# An antibody Fv against the PAN1 EH domain

The target was the EH domain of the actin cytoskeleton-regulatory complex protein PAN1 from Eremothecium gossypii: DQAKFETLFRSAVRPGATTITGEDCKHILLRSGLSPFQLGLIWTLCDTNNAGELLFPEFALAMHLVNGVLQGERIPRALDSKVKNEVSSF

The starting binder was an antibody Fv: VH: QVQLVQSGAEVKKPGSSVKVSCKASGGSFSSDYISWVRQAPGQGLEYLGWIVAKFGITKYNEKFKGRVTITADKSTSTAYMELSSLRSEDTAVYYCARGPFDFRSFDGQFAYWGQGTMVTVSS VL: DVVMTQSPLSLPVTLGQPASISCRSSQSLLYIGGNIALYWFQQRPGQSPRRLIYKGSNRASGVPDRFSGSGSGTDFTLKISRVEAEDVGVYYCMQNSQTPTTFGQGTKLEIK

A model of the two together, with the target as the first chain:
């Protein structure tokens, strides 16, 4: 999964970029078919520094959450503190 | 000022198709959700699907998948909804609705509505 | 699909009196940060629907303050503090937290 997400990330950003912009991420997230409400919740969880763009670990988390919702899981109320620290340490 | 202007009323025979247009002005058409909803006479609202024209991405209500096709023309800021294999129960007013996709507001879809297009399917 | 159930379906009200419309969802519409995936629309006779309330309790631009939305979880209420003649029409609740988007059956508000 991580390798798939890294490939997708690289295809959506300029060579050498460390983040994916909100606009490029919208393109990817819209393909899920989730509602704008669902996508907004996922974005809020993953943009941990309120930067308007995602680092690769944040992007990978967003894709993981999208896949979980497509399989019937609820969007979590908050990130696990261990997950949050791991994502934002980068 | 955001406006959505739909094509005129249509009378169709069972088994045919109808294509309703929705021309947008104001705002950024290509990046907005353009959604379609119908309302049979005396009945409630029923969602059909949406398109985001910039990316060519659509989502359909599974109830209508196979009969409904939603498209858009960015150069004319116009979305289209085509419903095939028409039956009498498809008689309804068809609405387009528009709203931005914005991660922060996520109040998208359905912010602005067209005037509606009456489609009558008569034997 | 998330089922949205409104009550009453018909609501006769005397001018100047309050009105209250109930909407119940088959699943919780409450999410992170207090975000509520519940919306209210008004459809006046012969007109297109108009958004009144978004995200549970926020009035859309141009909506009079006599309209208010409340509720959380699965139970929601639209209130009109003093009904005016222009409030005649059908009111719909809607959820947009899960595909497909679904609407309640509508509540027809009439002046008696």
């Amino acid at each position: 999964d991580q390798a798939k997400f890294e490939t997708l990330f690289r295809s959506a950003v300029r060579p050498g970029a460390t983040t994916i912009t909100g606009e490029d991420c919208k393109h990817i997230l819209l393909r899920s078919g989730l509602s704008p409400f669902q996508l907004g919740l996922i974005w809020t969880l993953c943009d941990t520094n309120n930067a308007g763009e995602l680092l690769f670990p944040e992007f990978a988390l967003a894709m993981h959450l999208v896949n979980g919702v497509l399989q019937g899981e609820r969007i979590p109320r908050a990130l696990d503190s261990k997950v949050k620290n791991e994502v934002s340490s980068f | 000022q955001v406006q959505l202007v739909q094509s005129g009323a249509e009378v169709k025979k069972p088994g045919s198709s109808v294509k309703v247009s929705c021309k947008a002005s104001g705002g950024s058409f290509s990046s907005d959700y353009i959604s379609w909803v119908r309302q049979a006479p005396g009945q409630g609202l029923e969602y059909l699907g949406w398109i985001v024209a910039k990316f060519g991405i659509t989502k359909y209500n599974e109830k209508f998948k196979g009969r409904v096709t939603i498209t858009a023309d960015k150069s004319t800021s116009t979305a289209y909804m085509e419903l095939s294999s028409l039956r009498s129960e498809d008689t309804a007013v068809y609405y387009c609705a528009r709203g931005p996709f914005d991660f922060r507001s996520f109040d998208g879809q359905f912010a602005y509505w067209g005037q509606g297009t009456m489609v009558t399917v008569s034997s | 699909d998330v089922v949205m159930t409104q009550s009453p379906l018909s609501l006769p009200v005397t001018l100047g009196q309050p009105a209250s419309i109930s909407c119940r969802s088959s699943q919780s519409l409450l999410y992170i940060g207090g975000n509520i995936a519940l919306y209210w629309f008004q459809q006046r006779p012969g007109q297109s629907p108009r958004r009144l309330i978004y995200k549970g309790s926020n009035r859309a631009s141009g909506v009079p303050d006599r309209f208010s939305g409340s509720g959380s979880g699965t139970d929601f209420t639209l209130k009109i503090s003093r009904v005016e003649a222009e409030d005649v029409g059908v009111y719909y609740c809607m959820q947009n937290s899960q595909t497909p988007t679904t609407f309640g059956q509508g509540t027809k508000l009439e002046i008696k």

The heavy chain covered the target helix bearing K26 and L30, and both chains met the helix containing P36, F37 and L41. Binder residues are marked heavy or light and numbered sequentially along each chain; unmarked residues are the target's.

All structures and changes in binding came from computation, not measurement. Each step modified the parent sequence, the best design up to then.

## The light-chain edge and the K26 helix

The first step, light I32→A, shortened a CDR-L1 side chain that touched target L41, L45 and R77. Carrying it, the binder formed a stronger predicted interaction than the parent sequence, and the replacement was kept. Alanine reached only R77, while light S97 gained contact with F37. Less bulk may have let the light chain settle better.

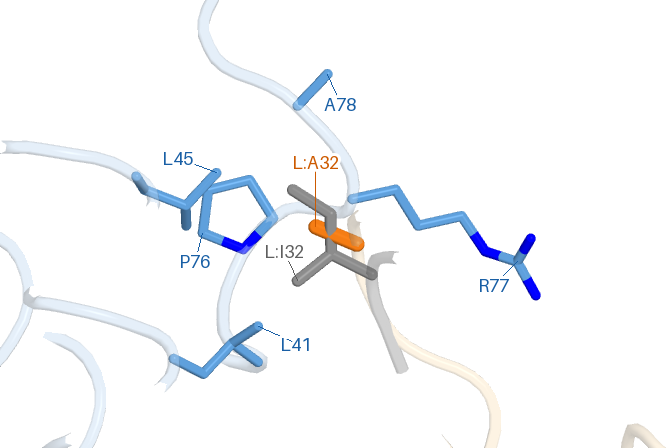
Light I32→A near L41, L45 and R77, with the old side chain gray, the new one orange and target residues blue. The close-ups each come from a single predicted structure, whose polar contacts are dashed; only those that persist from model to model count as bonds in the text.

Heavy F103→W enlarged a CDR-H3 ring lodged among target G22, C25, K26, L29, L39 and W43. My read of the prediction was no real difference, and the parent sequence stayed. Tryptophan gained G40 but left G22 and C25, apparently an even trade.

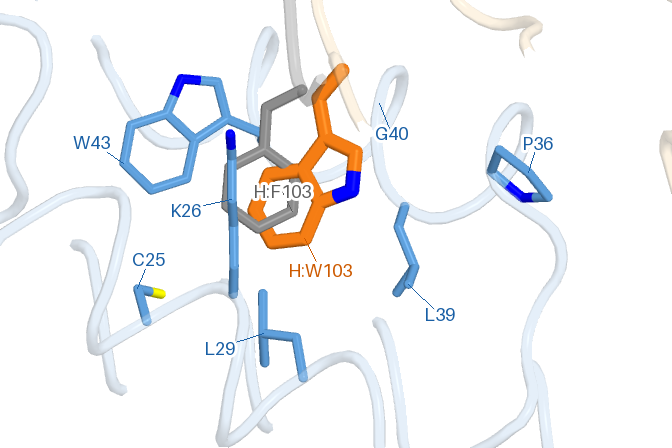
Heavy F103→W among target K26, L29, L39, G40 and W43.

Next examined was heavy K54→N, at a CDR-H2 lysine that only grazed target E23. Predicted binding was essentially unaffected, so lysine remained. Asparagine found no lasting partner, suggesting that the marginal charge pairing had contributed little.

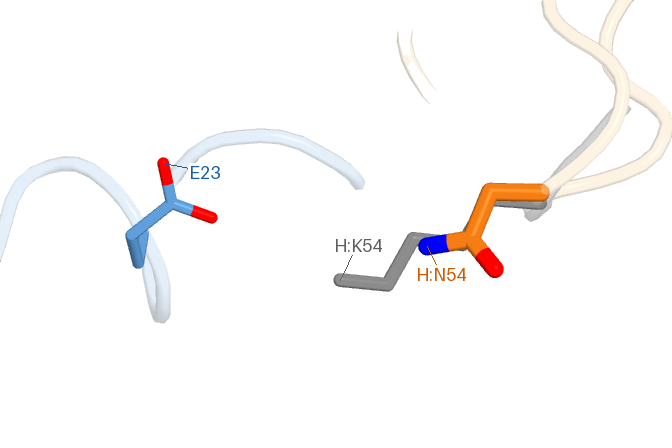
Heavy K54→N beside target E23.

One step combined heavy F55→Y, light A60→D and light N96→D. The phenylalanine lay against target K26, H27 and L30, the alanine had no stable contact, and the asparagine made a backbone hydrogen bond to S35. Once these were introduced, the modelled interaction strengthened slightly, and all three were kept. Heavy Y55 hydrogen-bonded to E23, and light D60 stayed unengaged. Light D96 retained S35 and hydrogen-bonded to the F37 backbone. Aspartate often suits the start of a helix, but no replacement was isolated here.

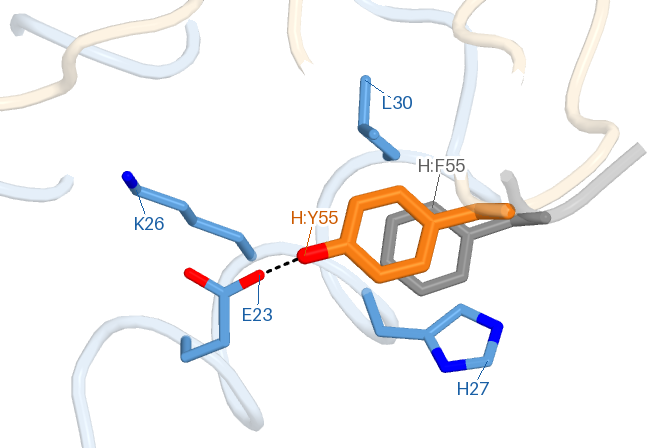
Heavy F55→Y with target E23, K26, H27 and L30.

## CDR-H3 at P36 and the W43 pocket

Heavy Q109→L changed a residue resting on target P36. The binder bearing it was predicted to engage about as tightly as the parent sequence, and was set aside. Leucine still met P36; new light-chain contacts with F37 and I75 may have offset lost heavy-chain bonds to E23.

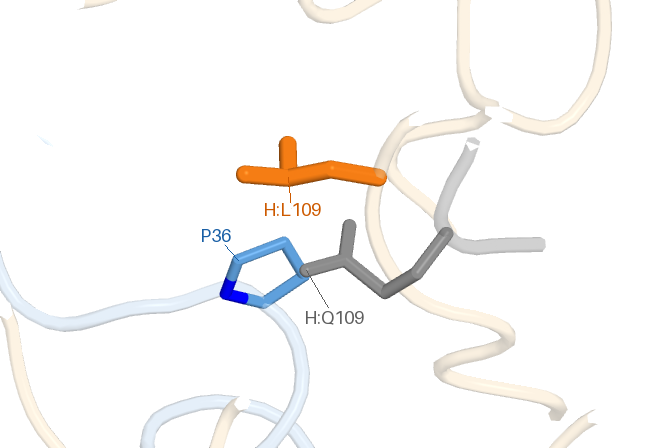
Heavy Q109→L against target P36.

Heavy Q109→L, over P36, was then paired with heavy F103→L, where the ring touched target C25, K26, L29 and W43. Basically, the pair pushed predicted binding upward, and both were kept. Heavy L103 left C25 but added G22 and L39, while heavy L109 stayed on P36. Since the latter replacement was neutral alone, the gain probably depended on heavy L103, whose branched shape may fit this hydrophobic pocket better than a flat ring.

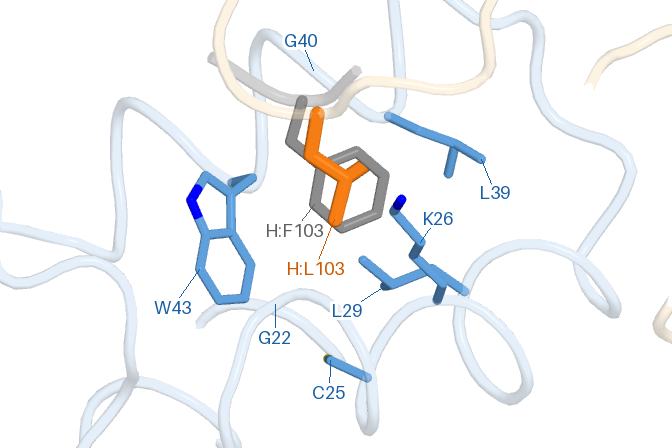
Heavy F103→L among target G22, K26, L29, L39 and W43.

## The flanks at R74 and L30

Heavy V52→F, light Y31→K and light Y39→G came together. The valine touched target L30, light Y31 met F37 and L41 and hydrogen-bonded to R74, and light Y39 skimmed F37. With these replacements, the computed interaction was slightly weaker, and they were dropped. Heavy F52 added K26, light G39 made no lasting contact, and light K31 sat near the similarly charged R77. Repulsion was a plausible cause, though not separable from the other changes.

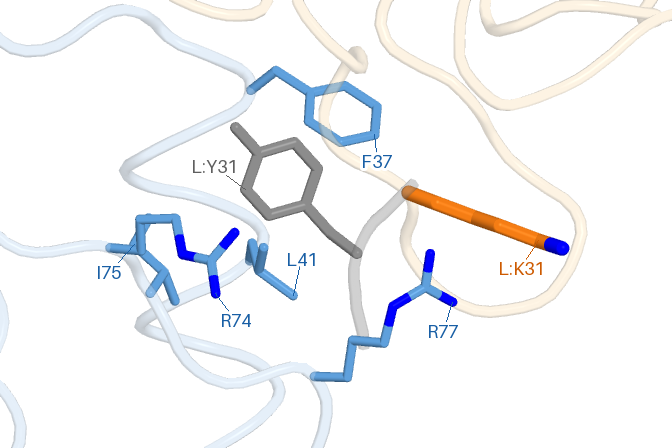
Light Y31→K near target F37, L41, R74 and R77.

Light S28→Q lengthened a residue with a backbone hydrogen bond to target R74. I read the prediction as probably no change in affinity, and serine stayed. The bond persisted, as expected if it did not depend on the side chain.

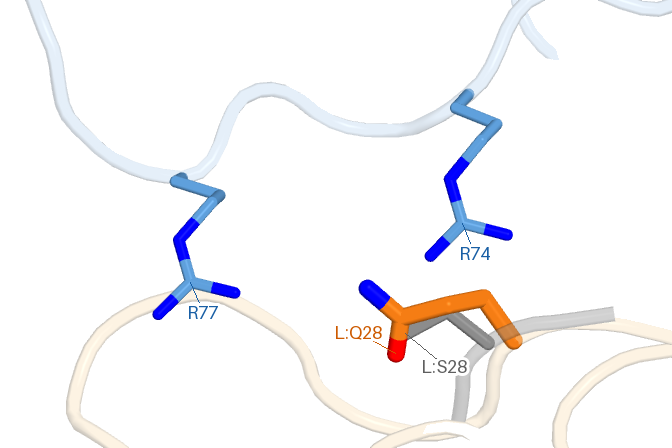
Light S28→Q beside target R74 and R77.

The next step examined heavy Y55→A, removing a ring that hydrogen-bonded to target E23 and leaned on K26, H27 and L30. Modelled binding was about the same, so tyrosine remained. Alanine touched L30 and R31, and heavy Y33 gained contacts with L34 and S35, perhaps compensating. The bond to E23 appeared dispensable.

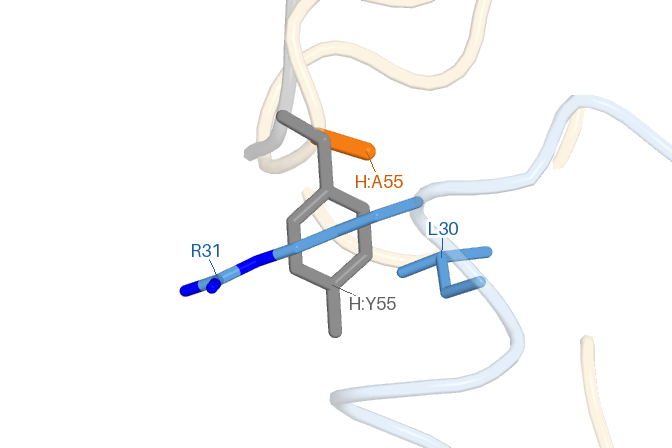
Heavy Y55→A near target L30 and R31, with the old binder laid onto the new pose.

## Along the CDR-H3 loop

Heavy R104→Y replaced an arginine that brushed target N50 and G52. Once it was introduced, the predicted interaction persisted at about the same strength, and arginine was retained. Tyrosine hydrogen-bonded to W43 and the G52 backbone, but those bonds may only have repaid the cost of displacing water.

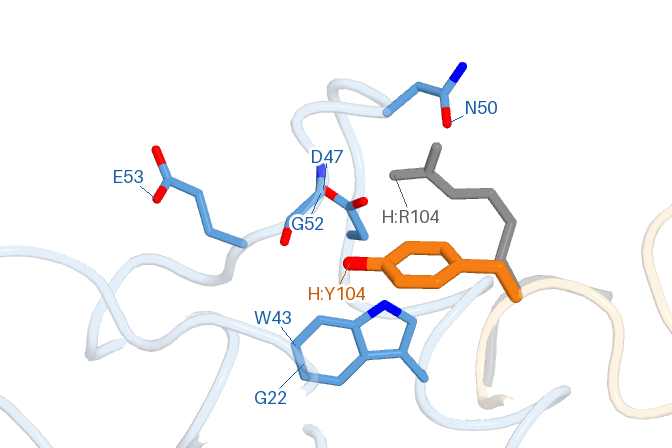
Heavy R104→Y with target W43, N50 and G52.

Heavy F101→W enlarged a residue that lay on target K26 and L30 and made a backbone hydrogen bond to K26. This binder was predicted to engage less tightly than the parent sequence and was discarded. Tryptophan preserved those contacts, but light S28 and light Y31 lost their bonds to R74, and heavy F106 left L41. The extra bulk may have shifted the Fv.

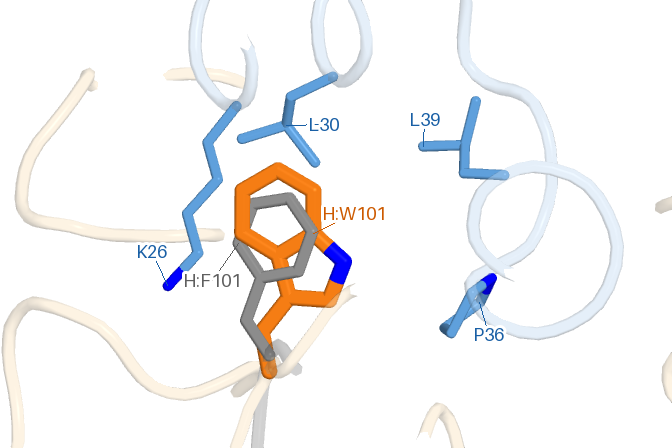
Heavy F101→W among target K26, L30, P36 and L39.

Heavy S105→N altered a position with no stable target contact. It nudged predicted binding slightly downward and was not kept. Asparagine also lacked a partner, so any effect was probably indirect: heavy D102 approached the likewise negative E23, and some contacts with L30, F37 and L41 disappeared.

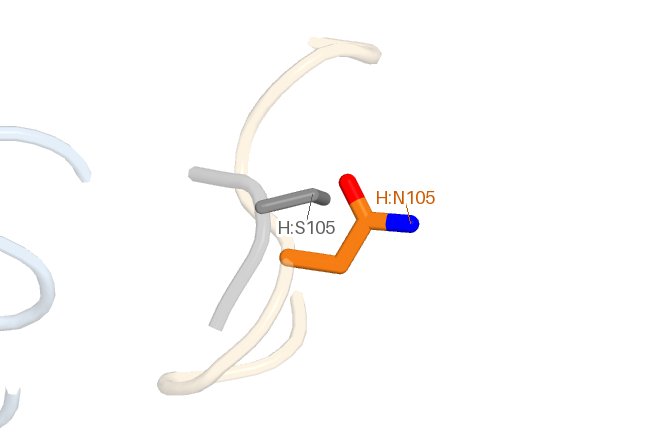
Heavy S105→N, with no target residue close enough to be drawn.

## Polar contacts from K26 to R77

Heavy V52→D, heavy K59→Y and light D96→S changed residues touching, respectively, target L30, G33, and S35 with F37. Carrying all three, the binder formed a weaker predicted interaction, and the parent sequence stood. Heavy D52 made a salt bridge with K26, but neighbouring aromatics lost L30. Heavy Y59 scarcely reached G33, and light S96 lost F37. Either charge beside L30 or the missing bond to the F37 backbone could have been responsible.

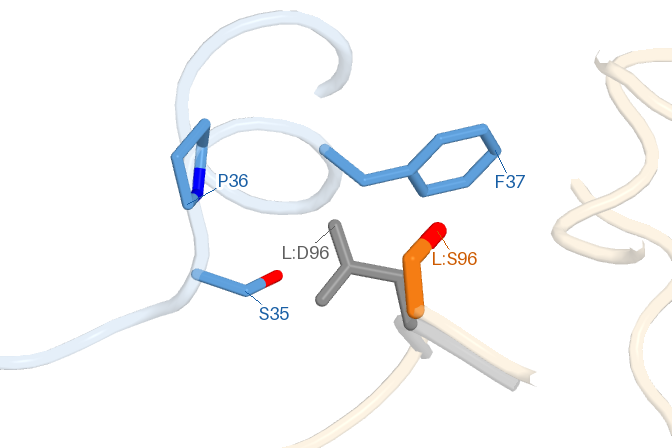
Light D96→S beside target S35, P36 and F37.

Light Y31→D replaced the ring that touched target F37 and L41 and hydrogen-bonded to R74. My read was a probable slight gain in predicted affinity, and it was carried forward. Aspartate formed a salt bridge with R77, while light L30 took up contacts with F37, Q38 and L41. Complementary charge likely helped, consistent with the earlier lysine result.

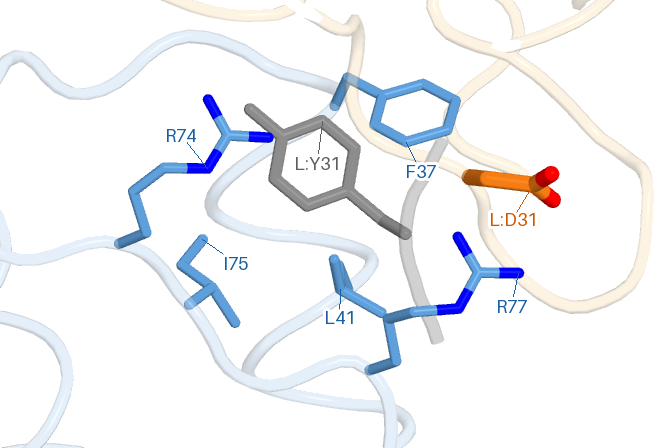
Light Y31→D near target F37, L41, R74 and R77.

## The F37 surface and its surroundings

Heavy F106→L was examined where the ring lay across target F37 and G40. Predicted binding was diminished, and phenylalanine stayed. Leucine touched P36 and F37 but left G40, suggesting that a broad ring better covered the flat patch a glycine leaves on a helix.

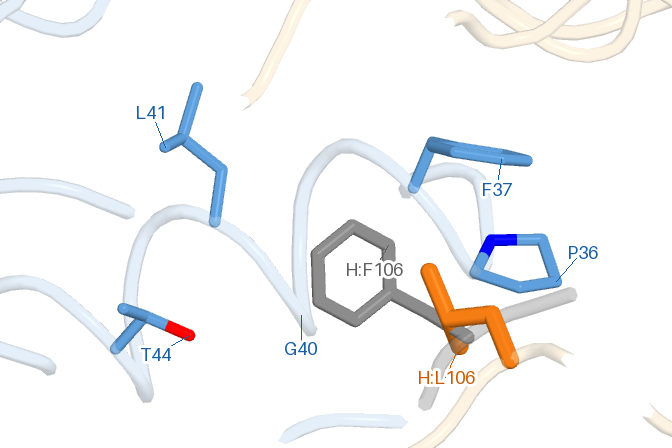
Heavy F106→L against target P36, F37 and G40.

Heavy F106→N changed the same ring, alongside heavy A111→E, which had no stable contact, and light A37→G, where alanine touched target F37. Once they were introduced, the modelled interaction weakened, and none was kept. Asparagine retained only G40, glutamate found no partner, and glycine hardly reached F37. Uncovering F37 was a likely cost, though the shares were unresolved.

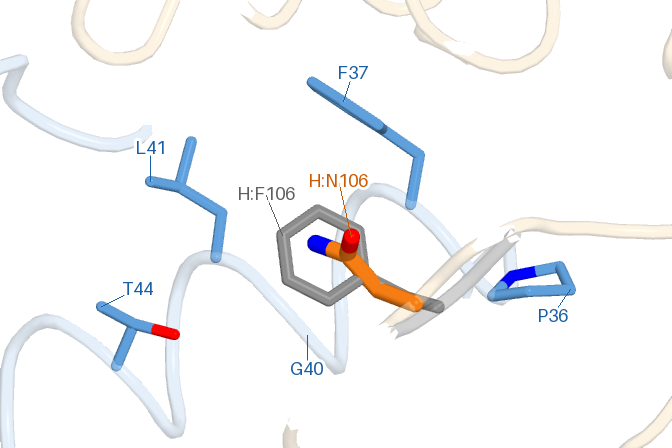
Heavy F106→N near target F37, G40 and L41.

Heavy I57→T and light D31→F replaced an isoleucine spanning target H27, L30 and R31 and the aspartate paired with R77. The resulting binder was predicted to engage slightly less tightly and was set aside. Threonine held only L30; phenylalanine met F37, L41 and R74 without the salt bridge. Either loss could have mattered.

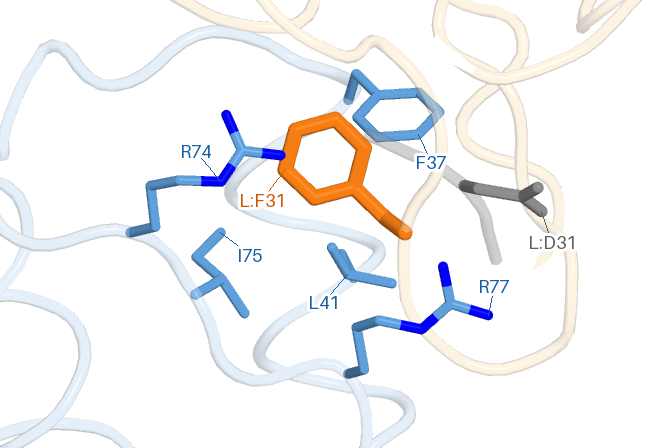
Light D31→F with target F37, L41, R74 and R77.

Heavy L103→H, heavy R104→L and light Y39→W changed the leucine in the W43 pocket, an arginine loosely bordering W43 and the D47–G52 loop, and a tyrosine grazing F37. Together they pushed predicted binding downward and were dropped. Histidine only brushed K26, W43 and G52, while heavy L104 met K26, L29 and W43 and light W39 rested on F37. The more polar histidine may have suited the pocket poorly, though it was never tested alone.

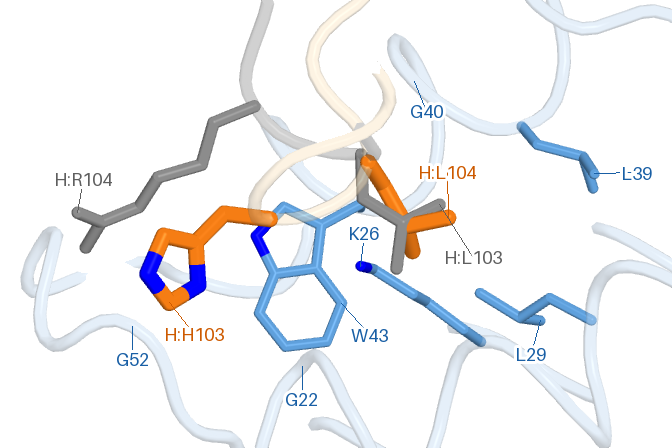
Heavy L103→H and heavy R104→L among target K26, L29, W43 and G52.

## The whole interface

The best design carried heavy F55→Y, heavy F103→L, heavy Q109→L, light Y31→D, light I32→A, light A60→D and light N96→D. It was predicted to bind far better than the start, with a confidently modelled interface.

Its sequence was: VH: QVQLVQSGAEVKKPGSSVKVSCKASGGSFSSDYISWVRQAPGQGLEYLGWIVAKYGITKYNEKFKGRVTITADKSTSTAYMELSSLRSEDTAVYYCARGPFDLRSFDGLFAYWGQGTMVTVSS VL: DVVMTQSPLSLPVTLGQPASISCRSSQSLLDAGGNIALYWFQQRPGQSPRRLIYKGSNRDSGVPDRFSGSGSGTDFTLKISRVEAEDVGVYYCMQDSQTPTTFGQGTKLEIK

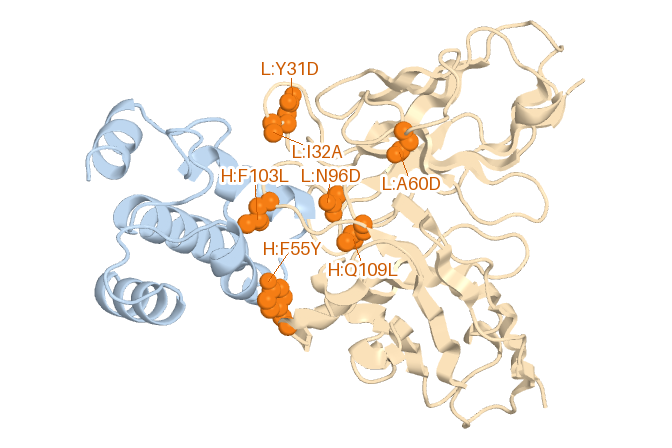
The final complex, with the target pale blue, the binder pale orange and side chains that differ from the start as orange spheres.

The predictions favored a closely fitted hydrophobic centre: leucine at heavy 103 between target L29, L39 and W43, phenylalanine at heavy 101 against K26 and L30, and phenylalanine at heavy 106 over F37 and G40. At the edge they favored a small residue at light 32 and an acid at light 31 facing R77. Aspartate at light 96 and nonpolar residues at heavy 52 and heavy 57 had support only from combined replacements.

Extra polar bonds near E23 or G52 brought no clear predicted benefit. The predictions argued against enlarging heavy F101 or removing the ring of heavy F106 and, less certainly, against polar residues at heavy 103, charge against target L30, or positive charge beside R77.